The starting design was a 75-residue, three-helix minibinder set against a bacterial DUF3597 domain-containing protein.

Target sequence: MLNDLAAKNPQQLNWRTSIVDLLKLLDLDSSLHARQGLADELHYTGDKNDSASMNIWLHKQVIKKLEENGGKVPADLKD

Starting binder: DPEVNYEDYDPEDQAILKALANGEDGGLSIADLIVLGIQKFFKYMEEGRPRPFRAFMRVIKKAIKKVEKREAAQQ

All structures and outcomes here reflect how a prediction model saw the interface, and none was measured in a lab.

The binder's second helix laid Ile34, Val35 and Ile38 across a hydrophobic surface including target Leu22, Leu23, Leu38 and Leu66. At the head of that helix, Ser29 and the backbone of Ile30 and Ala31 hydrogen-bonded to target Glu41. The third helix covered target Leu26, Asp27 and Leu28.

## Mutant 1: S29T, I38A, R54K

Binder Ser29 bonded to target Glu41, Ile38 touched Leu22 and Leu66, and Arg54 had no lasting contact. Following these substitutions, predicted binding was essentially unchanged, and the starting design remained the parent. Thr29 kept the bond, while Ala38 lost Leu22 and the binder shifted.

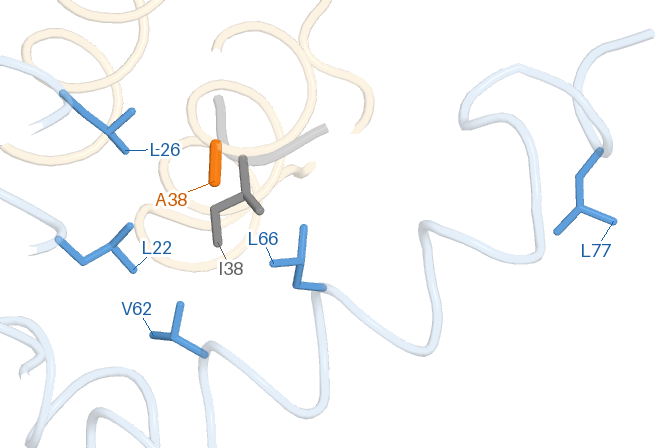
I38A near target Leu22 and Leu66, with the old side chain gray, the new one orange and target residues blue. The close-ups each come from a single predicted structure, whose polar contacts are dashed; the text follows the consensus of the predictions, so the two can differ.

## Mutant 2: S29A, I34M, M57A

Binder Ser29 held target Glu41, Ile34 met Leu23 and Leu38, and Met57 covered Leu26 and Leu28. In the model, this mutant appeared far worse at binding and was dropped. It could not be placed reliably, so the lost hydroxyl and altered hydrophobic packing are only suspects.

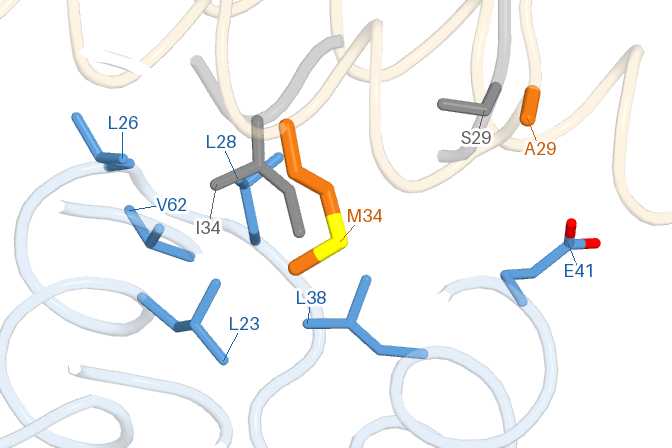
I34M and S29A near target Leu23, Leu38 and Glu41.

## Mutant 3: S29R, D32E, F42S

Alongside Ser29's bond, binder Asp32 formed a salt bridge with target Lys65, and Phe42 touched Trp15. Think of this set as a large predicted downgrade, also discarded. No dependable binding mode emerged; perhaps arginine was too long to replace serine beside Glu41.

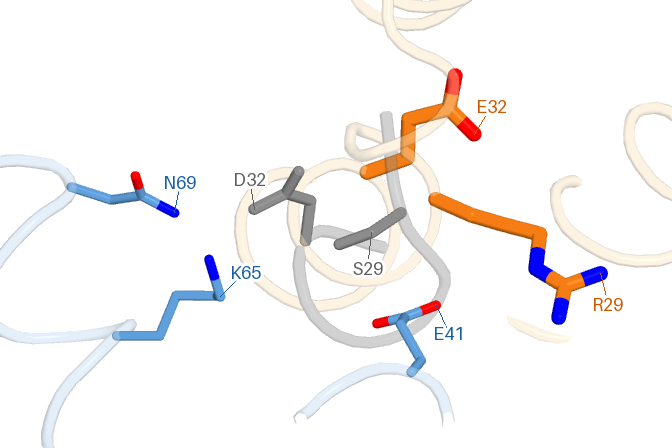
S29R and D32E, overlaid on the parent's pose, near target Glu41 and Lys65.

## Mutant 4: S29T, F42Q, E71Q

Binder Ser29 bonded to target Glu41, Phe42 lay against Trp15, and Glu71 on the third helix brought a like charge near Glu41. The model expected binding to rise, and this mutant became the parent. Thr29 preserved its bond, Gln42 grazed target Met1 and Leu2, and Gln71 hydrogen-bonded to Glu41. Trading repulsion for a hydrogen bond is a plausible explanation, though E71Q was never tested alone.

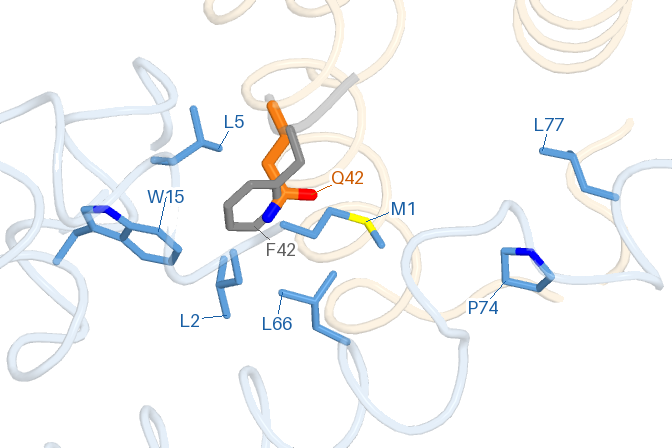
F42Q near target Met1, Leu2 and Trp15.

## Mutant 5: E12L, L28I, K61Y

Binder Glu12 had no regular partner, binder Leu28 touched target Leu77, and Lys61 held target Asp27 through a salt bridge and a backbone hydrogen bond. The modelled interaction lost much strength against the parent, which was kept. Tyr61 retained only packing against target Leu28, Ile28 disengaged, and Gln71 lost its bond. Removing the charge pair probably contributed.

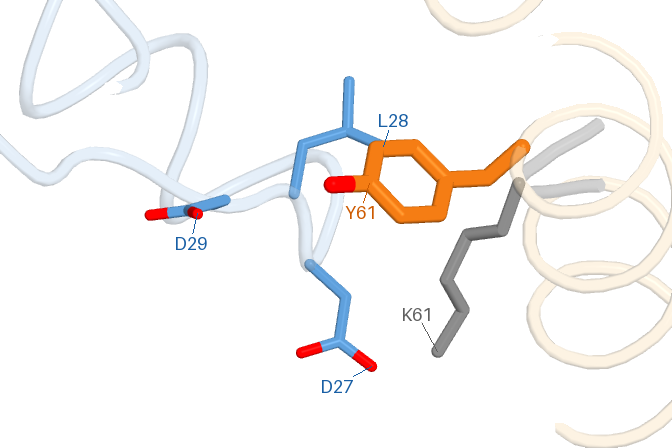
K61Y near target Asp27, Leu28 and Asp29.

## Mutant 6: T29H, L36V, I38M

Binder Thr29 bonded to target Glu41, Leu36 touched Val73, and Ile38 met Trp15, Leu22 and Leu66. Following the substitutions, predicted binding was impaired, so the parent stayed. His29 touched Glu41 without bonding, the shorter Val36 lost contact, and Met38 kept only Leu22. Any of these losses could have mattered.

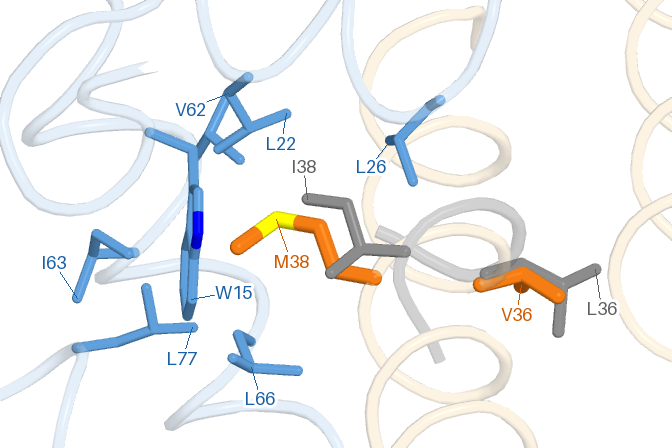
I38M and L36V near target Trp15, Leu22 and Leu66.

## Mutant 7: A31E, Q39Y, F41V

Binder Ala31 sat against target Leu42 and Lys65 while its backbone held Glu41. Gln39 touched Leu66 and bonded to the backbone of Gly71 and Lys72, and Phe41 met Leu5 and Leu25. In the model, these changes left a far poorer binder, which was set aside. Its placement was uncertain, but Glu31 may have repelled target Glu41.

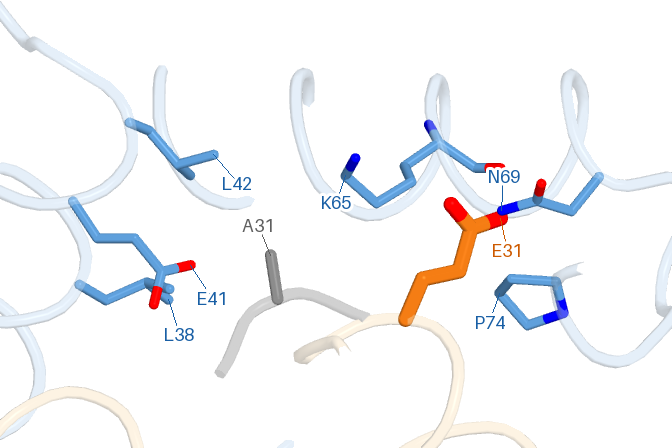
A31E, overlaid on the parent's pose, near target Glu41, Leu42 and Lys65.

## Mutant 8: E12D, A31K, D32L

Binder Glu12 lacked a stable contact, whereas Ala31 and Asp32 engaged target Glu41 and Lys65. This amounted to a severe downgrade in predicted binding and was not kept. No reliable arrangement emerged. Removing the acid and adding a lysine near Lys65 could have turned attraction into repulsion.

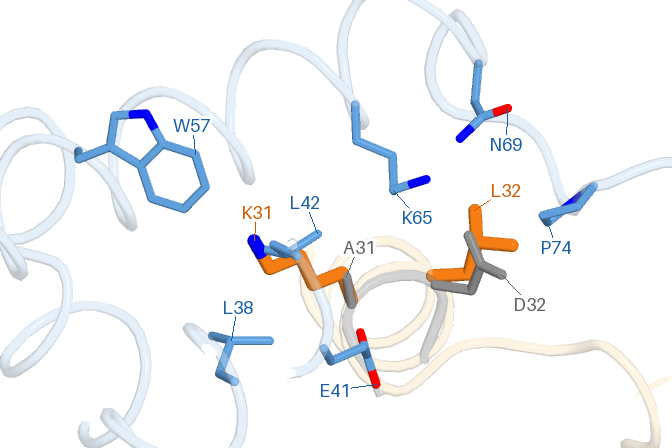
A31K and D32L, overlaid on the parent's pose, near target Glu41 and Lys65.

## Mutant 9: L28Y, Q39F, M57P

Binder Leu28 touched target Leu77, Gln39 bonded to the Gly71–Lys72 backbone, and Met57 covered target Leu26 and Leu28. The model expected binding to fall sharply, and the parent stood. Tyr28 gained a bond to Leu77's backbone, but Phe39 packed without bonding and left Leu66, Pro57 touched only Asp27, and Asp32's salt bridge disappeared. Proline may also have strained the third helix.

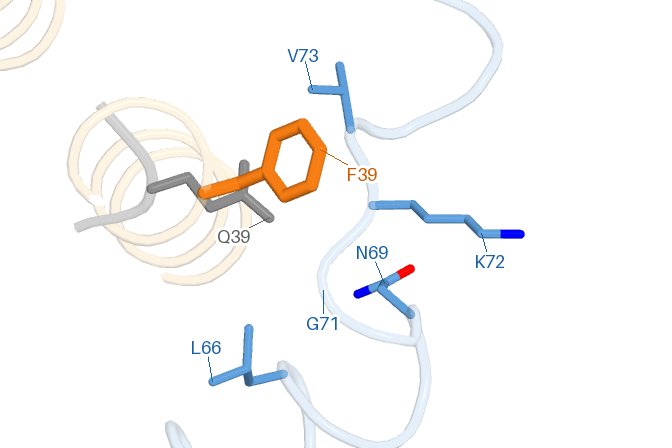
Q39F near target Leu66, Gly71, Lys72 and Val73.

## Mutant 10: I16V, A19S, I64T

On the binder's first helix, Ile16 touched target Val73 and Leu77, and Ala19 brushed Leu77; on the third, Ile64 met target Leu28. The computed interaction kept roughly the strength of the parent, which was retained. Val16 and Ser19 lost contact and Thr64 only skimmed its partner, suggesting that these contacts contributed little.

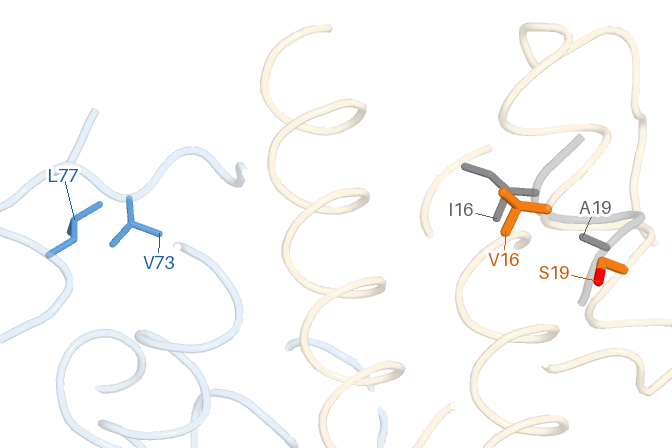
I16V and A19S near target Val73 and Leu77.

## Mutant 11: V35D, Q39F, Q71Y

Binder Val35 rested on target Lys65 and Leu66, Gln39 held the Gly71–Lys72 loop, and Gln71 bonded to Glu41. Following these changes, predicted binding was badly impaired, and the mutant was dropped. The model gave no trustworthy placement. Burying aspartate against Leu66 would probably be costly, though the aromatics may share the blame.

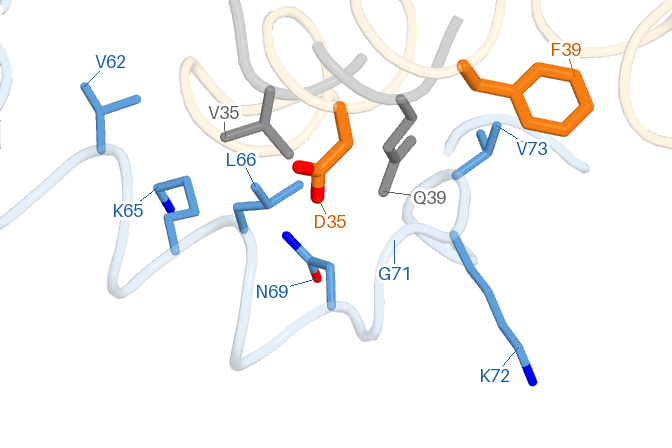
Q39F and V35D, overlaid on the parent's pose, near target Lys65, Leu66 and Gly71.

## Mutant 12: T29Y, I34Y, Q39E

Binder Thr29 engaged target Glu41, Ile34 met Leu23 and Leu38, and Gln39 reached Leu66 and the nearby loop. The modelled mutant appeared far worse at binding and went no further. With no settled structure, I can only suggest crowding by the tyrosines or an unwelcome charge beside Leu66.

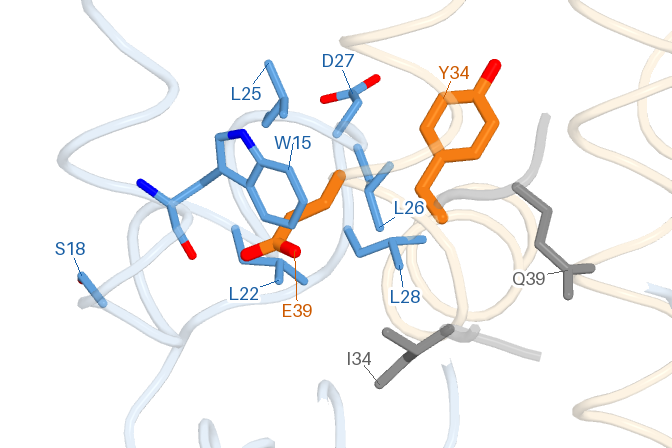
I34Y and Q39E, overlaid on the parent's pose, with target Leu22, Leu25 and Leu26.

## Mutant 13: D25N, I34L, F53L

Binder Asp25 grazed target Leu77, Ile34 contacted Leu23 and Leu38, and Phe53 covered Leu26. Consider this a large predicted downgrade, leaving the parent in place. The binder shifted: Leu34 met Val62 instead, Asn25 brushed Glu41, and Leu53 scarcely reached Leu26 and Asp27. Side-chain shape, beyond hydrophobicity alone, seemed to matter here.

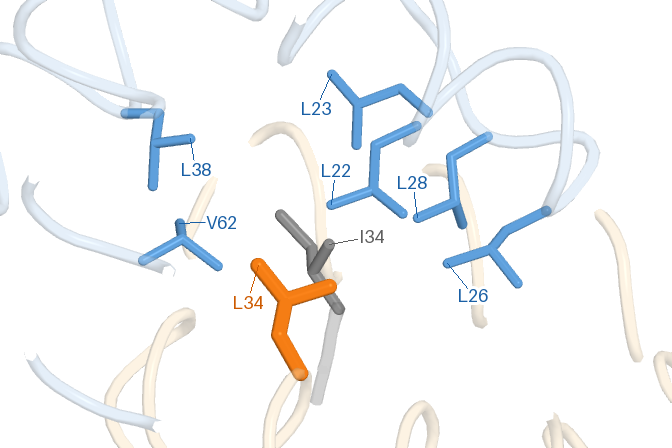
I34L near target Leu23, Leu38 and Val62.

## Mutant 14: D1S, Q39L, F41Y

Binder Asp1 had no lasting contact, Gln39 touched target Leu66 and bonded to the Gly71–Lys72 backbone, and Phe41 met Leu5 and Leu25. The model expected binding to rise, and this became the parent. Ser1 stayed free, Leu39 packed against Leu66, Gly71 and Lys72 without hydrogen bonds, and Tyr41 covered Leu25 and Leu26. Better hydrophobic fit may have outweighed the lost bonds, but no single substitution can take the credit.

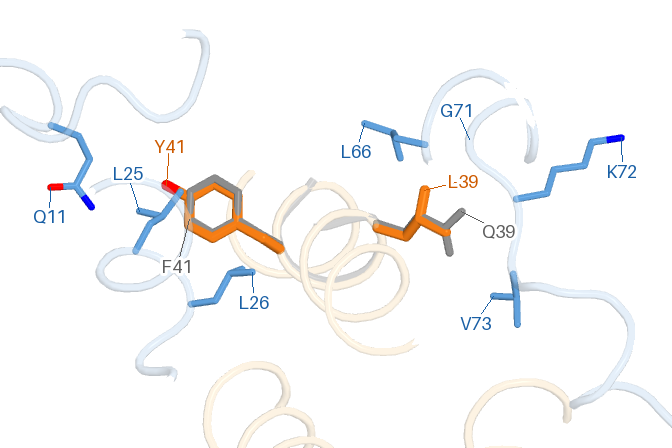
Q39L and F41Y near target Leu25, Leu26, Leu66 and Gly71.

## Mutant 15: A15L, F53M, I64L

Binder Ala15 had no regular partner, Phe53 touched target Leu26, and Ile64 touched target Leu28. The predicted interaction lost strength against the parent and was not pursued. Leu15 stayed free and Leu64 kept its contact, but Met53 disengaged, Met57 lost Leu28, and binder Glu68 approached target Asp29. Thinner packing and charge repulsion could both have contributed.

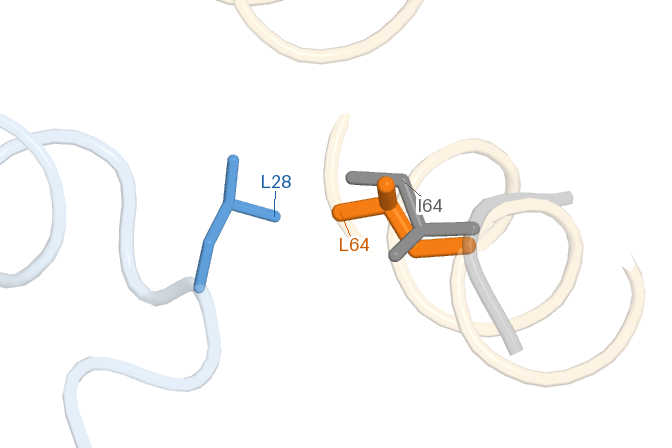
I64L beside target Leu28.

## Mutant 16: D10S, D25T, I30T

Binder Asp10 made no stable contact, Asp25 brushed target Leu77, and Ile30 lay against Leu38 and Glu41. Following the substitutions, computed binding was about unchanged, so the parent remained. Ser10 and Thr25 were unengaged. Thr30 kept Leu38 and its backbone bond while exchanging packing against Glu41 for another hydrogen bond, apparently an even trade.

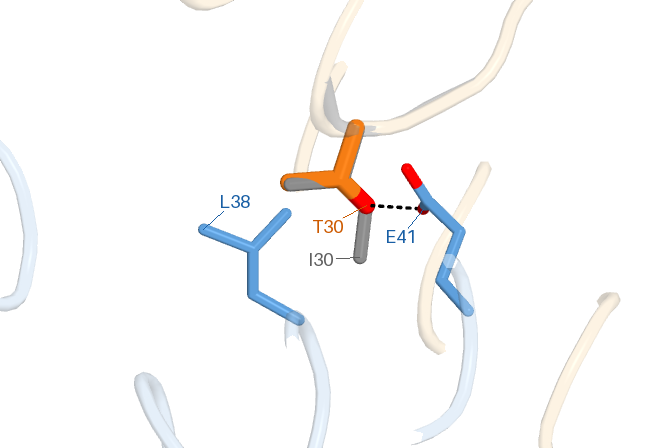
I30T near target Leu38 and Glu41.

## What the predictions favor

The best design was mutant 14, carrying D1S, S29T, Q39L, F41Y, F42Q and E71Q. It was predicted to bind far better than the start, with a confidently modelled interface.

Final binder: SPEVNYEDYDPEDQAILKALANGEDGGLTIADLIVLGILKYQKYMEEGRPRPFRAFMRVIKKAIKKVEKRQAAQQ

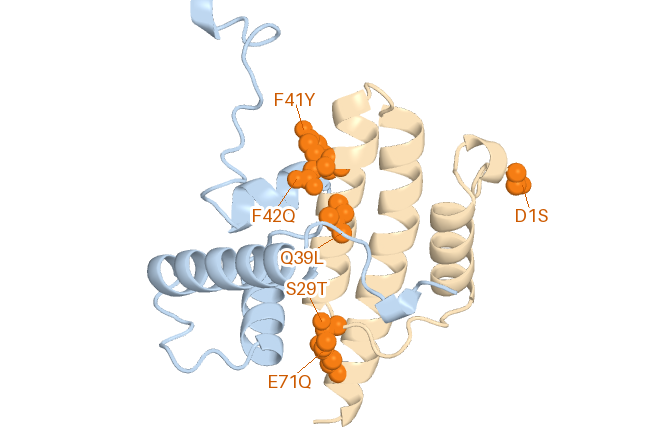
The final complex, with the target pale blue, the binder pale orange and side chains that differ from the start as orange spheres.

The predictions favor a hydrophobic second helix, with Ile34, Val35, Ile38, Leu39 and Tyr41 against the target's leucines, flanked by Phe53 and Met57 over target Leu26 and Leu28. Around target Glu41, they favor serine or threonine at binder position 29, alanine at 31 and a neutral hydrogen-bond donor at 71. Binder Asp32 and Lys61 supply opposite charges for target Lys65 and Asp27.

Smaller side chains were tolerated at binder positions 16, 30, 38 and 64. Because substitutions came in groups, the warnings are inferences: avoid bulk at 29, charge at 31 or 35, reshaping Ile34, aromatic or acidic residues at 39, and giving up Phe53, Met57 or the salt bridges from 32 and 61.